Engineer: The target is an amino acid transporter from Chloroflexota: MTFPYTHWKPLALDEAAQLFRDAPFAWGVAGGYAVEQFLGAPIREHDDIDIVVFREDQRKVQGWLSGWQLFAADPPGTLRPWSSSEWLPFGIHDIWGHRAGADAWELQLMLLEADGDEWFSRRDARVRGLRKELLVRYGDLPCIRIDVQLMYKARGNRPKDQIDFQASLPLLTPEARAWLRQALRYEHPAGHPWLAALK

The starting nanobody, numbered sequentially, is: QVQLQESGGGLVQPGGSLRLSCAASGFTSSKYFIYWVRQAPEKGLEWVSTIMPDLGLIYYKDSVKGRFTVSRDNAKNTLYLQMNSLKPEDAAQYYCATLGRLQGRISYRGQGTQVTVSS

The two are predicted to dock like this:
Amino acid sequence: MTFPYTHWKPLALDEAAQLFRDAPFAWGVAGGYAVEQFLGAPIREHDDIDIVVFREDQRKVQGWLSGWQLFAADPPGTLRPWSSSEWLPFGIHDIWGHRAGADAWELQLMLLEADGDEWFSRRDARVRGLRKELLVRYGDLPCIRIDVQLMYKARGNRPKDQIDFQASLPLLTPEARAWLRQALRYEHPAGHPWLAALK
Amino acid sequence: QVQLQESGGGLVQPGGSLRLSCAASGFTSSKYFIYWVRQAPEKGLEWVSTIMPDLGLIYYKDSVKGRFTVSRDNAKNTLYLQMNSLKPEDAAQYYCATLGRLQGRISYRGQGTQVTVSS
């Protein structure tokens, strides 16, 4: 627990995939690697590895990662140990982890929200969809579908988010483009620079 | 026909330089996302550099920043990868590739050009 928040040695994509292989809960790759899988091409470096799981499965996740030390981002900007007996409530959704004995952060988990058969965005519950349609497989690798992943990236002004959007844009289906446009209208009522490109 | 052709590879000593070319034909390369990747024996593809369409912003893998430079000659429809201060770990088959829909395909990649760095 005693190393800087900036000290990362993230799992490689194949290491993360192996870690969650056969997990008894839904999971998927998110972030830059999910975009890379959609593109079918490595267009930039990745600084971290993001895995999504549903909040309802958090006890199964703890059991699956029993050899790991897990930390909840609570309050935002800080990390505290996440006890295996603790249920994380809505509002706490970002978890960092490392294997016991590691000297750096290795993995980020994000908790997804669901309401019965639907997932929904914690930022605006009008942004939602069927749980069964959220994860798309590339080979055996489940990933957040591209329009949802780009929605998550839309809050950032980071150069890597702009790279991911620009690379993805010409490959989006009309359906994905329309979905993303509507999601951005809900989550960014004052407007968003990507909306002009999504017409 | 859409085509990318890499050239300029060869054998150099550590600390040496090479300039690779990526000649595009059948499309205007400045309108497409173009990237350089490399593959060493027994390794997967490794991203090296990306040039974005229109504005031409260029991004580099951290380990090559300051040593590698991408440039473009629009009159020749050709991109260049200037590689300086070469290290043994830079030895690989180098490819350039497009990204984006082009004549019914999502991506085009050339045949590659071999860079060998003697240690």

Analyst: All structures and outcomes here are computed predictions, untested by experiment.

Engineer: The first trial is F33M+Y35R, in the binder's CDR1. F33 rests against target I43, I163 and A167, and Y35 against target A41 and I43. What happens?

Analyst: The pair is predicted to be damaging, so the starting design remains the parent sequence. No reliable pose emerges. Replacing two rings with flexible chains, one charged, may loosen the nonpolar packing.

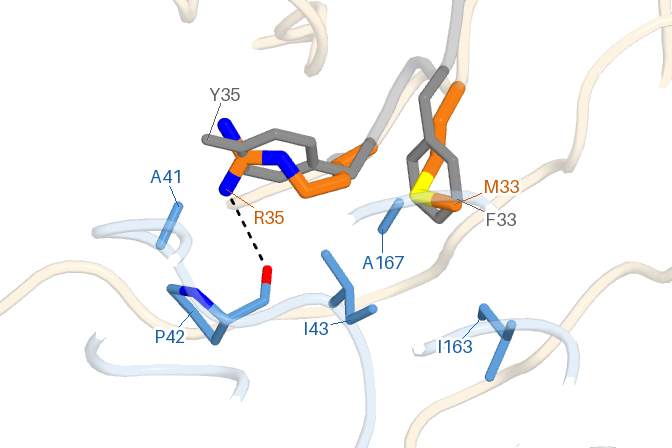
F33M+Y35R near target A41, I43, I163 and A167, with old side chains gray, new ones orange and target residues blue. In every panel, a dashed line is a polar contact in that particular model; the description keeps to bonds found in a majority of the models.

Engineer: What about T50V+I106V? T50 in CDR2 hydrogen-bonds to the backbone of target I43, and I106 in CDR3 contacts target L171.

Analyst: Predicted affinity decreases, and the binder cannot be placed confidently. Valine lacks threonine's hydroxyl and is shorter than isoleucine, so either mutation could be responsible.

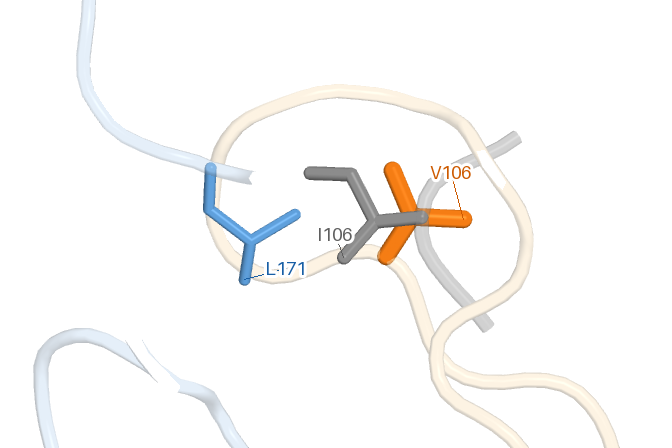
I106V beside target L171, overlaid on the parent's pose.

Engineer: F33L+G100E changes the ring lying against target I43, I163 and A167, plus a CDR3 glycine grazing target P170 and L171. The result?

Analyst: It is predicted to be tolerated, without gain, so the parent sequence stays. L33 keeps only A167, and E100 makes no lasting contact. The ring appears dispensable.

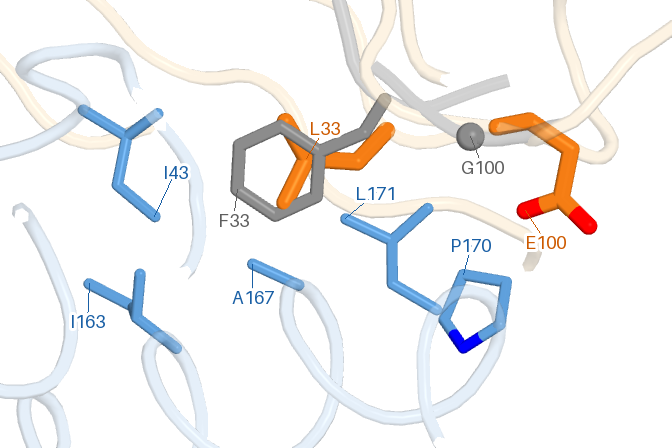
F33L+G100E with target I43, I163, A167, P170 and L171.

Engineer: And R101Y, where the CDR3 arginine only brushes target P170 and L171?

Analyst: Predicted affinity is essentially unchanged, and the mutation is not kept. Tyrosine just grazes L171, suggesting that neither side chain contributes much in this pose.

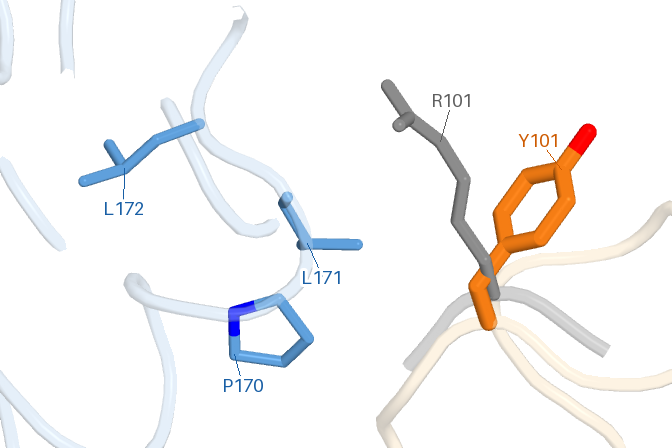
R101Y near target P170, L171 and L172.

Engineer: S107 in CDR3 has no stable contact with the target. How does S107Q fare?

Analyst: It is favored by the calculation and enters the parent sequence. The longer glutamine reaches target L39, G40 and A41, though such faint contacts hardly explain the gain.

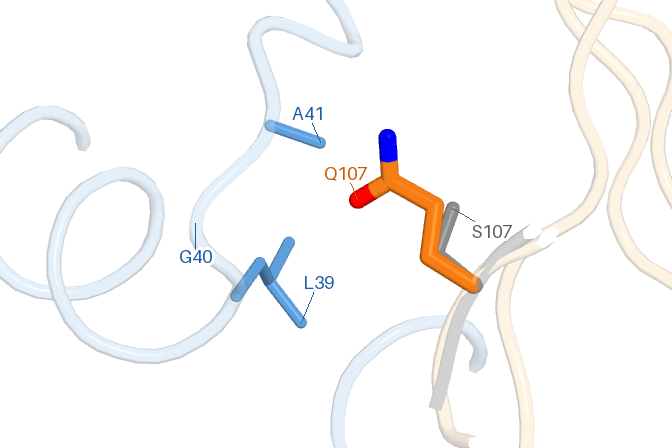
S107Q beside target L39, G40 and A41.

Engineer: Next is Y59L+L99I. Y59 in CDR2 leans on target I163, and L99 in CDR3 on target L39.

Analyst: That variant is inferior by the score and has no dependable pose. Both replacements are hydrophobic, so shape may be the problem, perhaps isoleucine's branching near the backbone, but their effects cannot be separated.

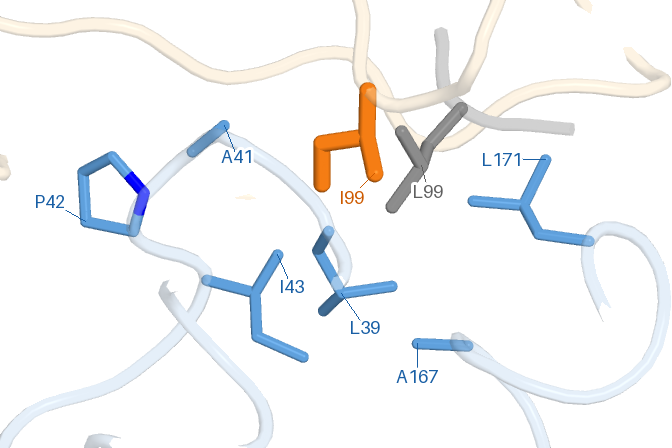
L99I among target L39, I43, A167 and L171.

Engineer: What does F33W do to the site formed by target I43, I163 and A167?

Analyst: Predicted affinity decreases sharply, and the binder's placement becomes uncertain. Since a variant with leucine here is tolerated, tryptophan is probably too bulky for the space between the target's loop and helix.

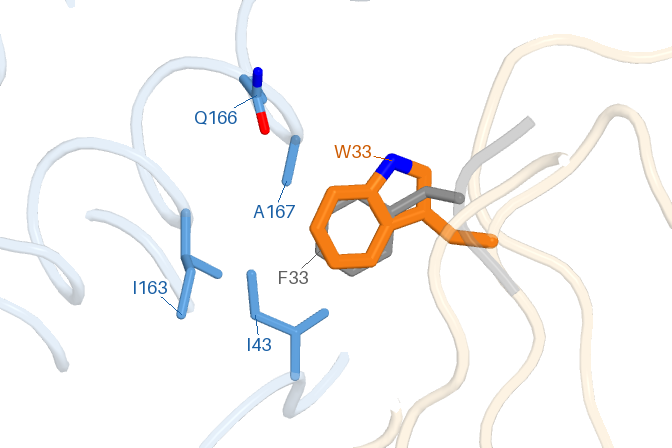
F33W with target I43, I163, Q166 and A167.

Engineer: F33V+I106R alters that same phenylalanine and the isoleucine touching target L171. What follows?

Analyst: The pair is predicted to be advantageous, and both carry forward. V33 contacts only target A167, while R106 retains L171 and hydrogen-bonds to the backbone of target F38. Arginine's long stem and polar tip plausibly serve both roles, although neither mutation is tested alone.

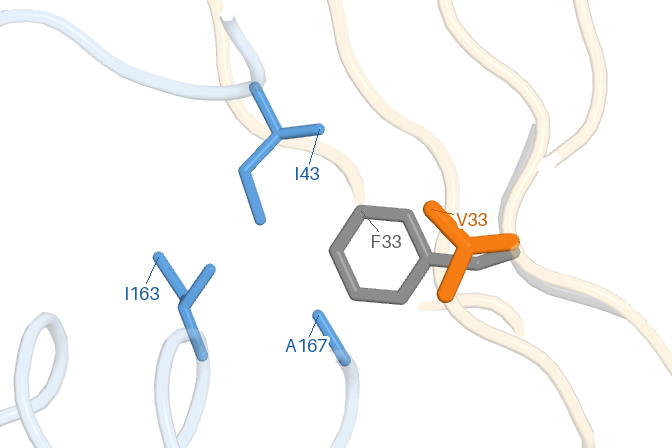
F33V with target I43, I163 and A167.

Engineer: Now V33E+R101K. The valine sits against target A167, and the arginine skims target P170 and L171.

Analyst: This is strongly disfavored by the calculation, with no trustworthy pose. Lysine preserves the charge at 101, so the likelier cause is a carboxylate at 33 facing a largely nonpolar surface.

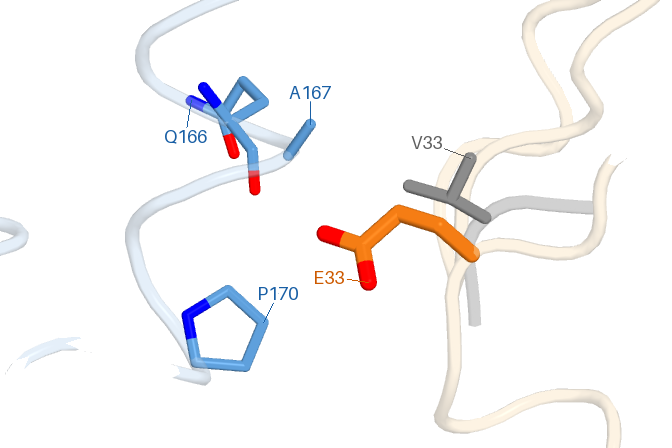
V33E near target Q166, A167 and P170.

Engineer: How about T50D+R106H? T50 bonds to the backbone of target I43 and rests against that residue; R106 bonds to target F38 and contacts L171.

Analyst: It is predicted to be severely damaging. No clear pose remains. Histidine may fall short of F38, and aspartate may put an unpaired charge beside the target's backbone.

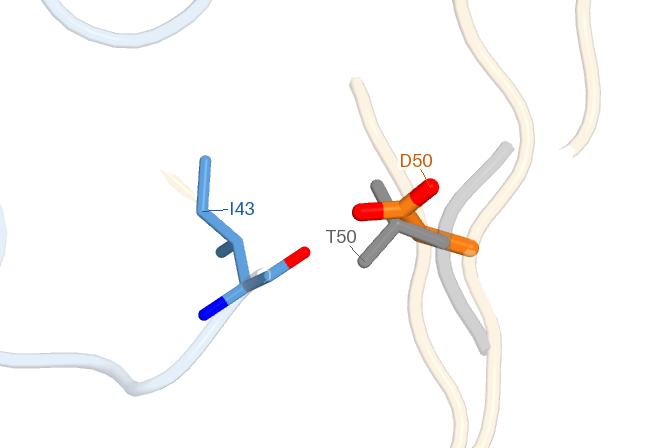
T50D beside target I43, overlaid on the parent's pose.

Engineer: T50A+R101Q also changes the threonine bonded to target I43, along with the arginine lightly touching target P170 and L171.

Analyst: The variant is far inferior by the score and cannot be positioned reliably. Alanine has no hydroxyl, and position 101 accepts tyrosine in an earlier trial, so I suspect the loss of T50's bond.

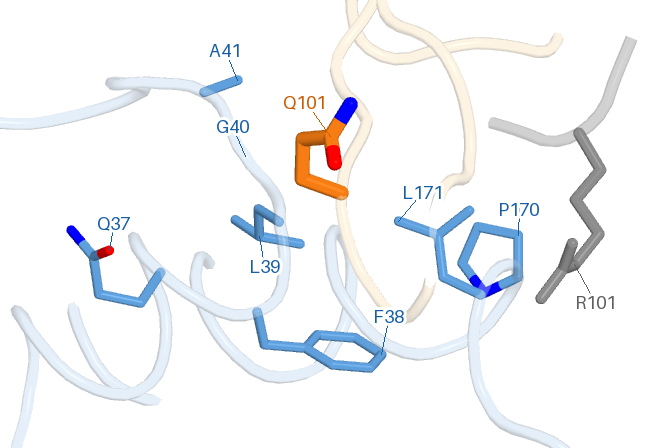
R101Q overlaid on the parent's pose, with target F38, L39, P170 and L171.

Engineer: What of Y59Q+G100L? The tyrosine lies against target I163, and the glycine scarcely reaches target L171.

Analyst: Predicted affinity increases, making this the parent sequence. Q59 keeps I163, and L100 only brushes target P170 and L171. The pose shifts, however, bringing binder Y32 onto target P170, V33 onto Q166 and M52 onto Q162. Broader packing along this helix may explain the gain, though which mutation drives it is unclear.

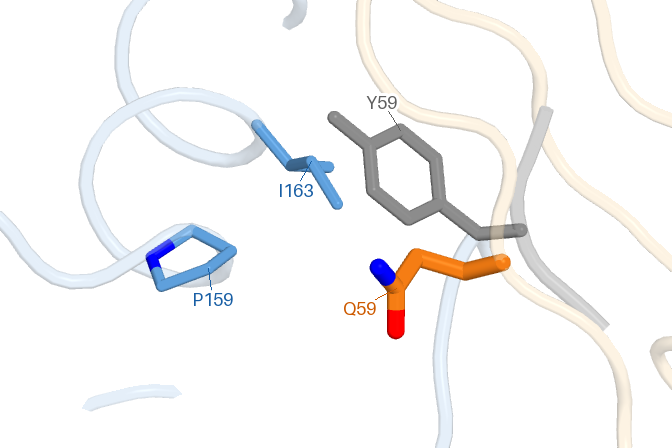
Y59Q with target P159 and I163.

Engineer: L100F enlarges that leucine at the edge of target P170 and L171. Does it matter?

Analyst: The calculation disfavors it heavily. F100 grazes only L171, and binder M52 loses target Q162. The rigid ring may disturb the binder's seating, but these small changes do not fully explain so large a drop.

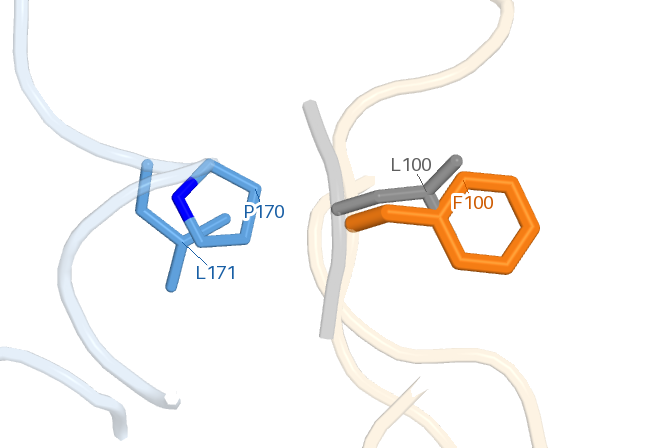
L100F beside target P170 and L171.

Engineer: Consider R101V+R106Y. R101 now hydrogen-bonds to the backbone of target L171, while R106 bonds to target F38 and lies against L171.

Analyst: Predicted affinity decreases steeply. V101 contacts L171 without the bond, and Y106 has no steady partner. Binder Y32, M52 and L99 also lose target P170, Q162 and L171, respectively. Together, the arginines seem to anchor CDR3 and support the surrounding packing.

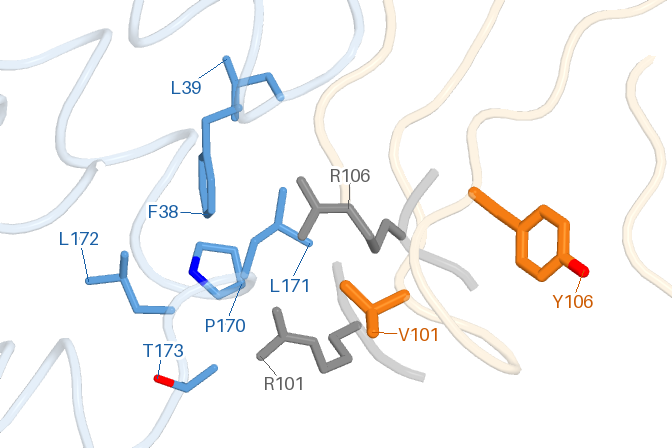
R101V+R106Y with target F38, L39, P170 and L171.

Engineer: And T50M+R106F, replacing the residues bonded to the target backbone at I43 and F38?

Analyst: That pair is predicted to be highly damaging, leaving no credible pose. Neither new side chain can donate a hydrogen bond, and hydrophobic bulk apparently cannot compensate.

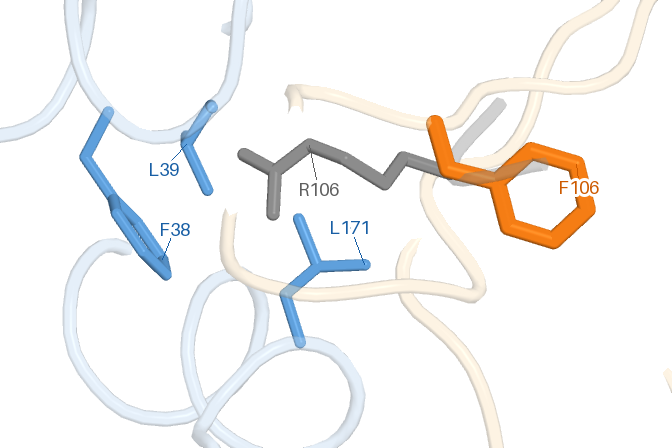
R106F overlaid on the parent's pose, near target F38, L39 and L171.

Engineer: In M52L+R101Y, the CDR2 methionine spans target Q162, I163 and Q166, and the arginine bonds to target L171. How does it compare?

Analyst: By the score, it is far inferior. L52 loses Q162, and Y101 hardly meets L171. Binder Y32 comes off target P170, and binder V33 and P53 off target Q166. R101Y is neutral earlier but now removes a hydrogen bond, so its cost may depend on the pose. Leucine's shorter reach could also contribute.

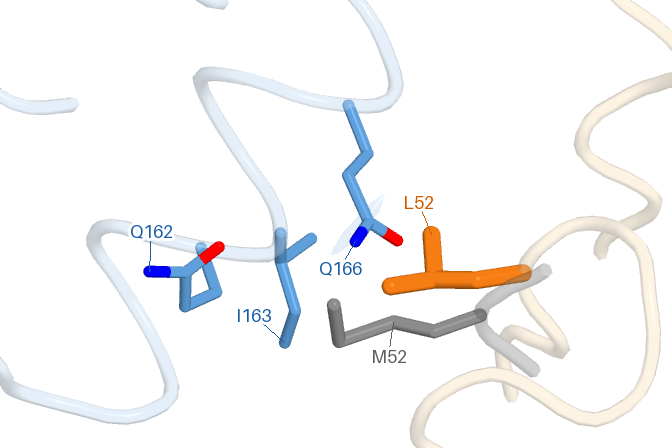
M52L with target Q162, I163 and Q166.

Engineer: Which design is best overall?

Analyst: The one carrying F33V+Y59Q+G100L+I106R+S107Q, far superior to the start by the score and with a confidently predicted interface: QVQLQESGGGLVQPGGSLRLSCAASGFTSSKYVIYWVRQAPEKGLEWVSTIMPDLGLIQYKDSVKGRFTVSRDNAKNTLYLQMNSLKPEDAAQYYCATLLRLQGRRQYRGQGTQVTVSS

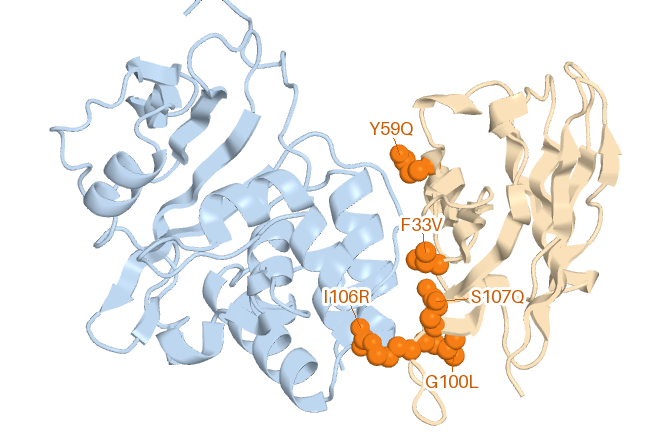
The final complex, with the target pale blue, the binder pale orange and mutated side chains as orange spheres.

Engineer: What does this target want from a binder?

Analyst: The predictions favor nonpolar packing secured by hydrogen bonds to the target's backbone. Binder aromatics Y35 and W47 cover the target loop from A41 to E45, with W47 and T50 bonding to I43 and binder K61 forming a salt bridge with E45. Binder Y32, V33, M52, P53, L57 and Q59 line the target's helical stretch from P159 to P170. In CDR3, L99 contacts target L39 and L171, while R101 and R106 reach the backbones of target L171 and F38.

The favored pattern is a modest hydrophobic residue at 33, threonine at 50, methionine at 52, leucine at 100, arginines at 101 and 106, and glutamines at 59 and 107. The clearest things to avoid are tryptophan at 33 and phenylalanine at 100. Paired mutations also argue, less directly, against a negative charge at 33 and against giving up the backbone hydrogen bonds from 50, 101 and 106.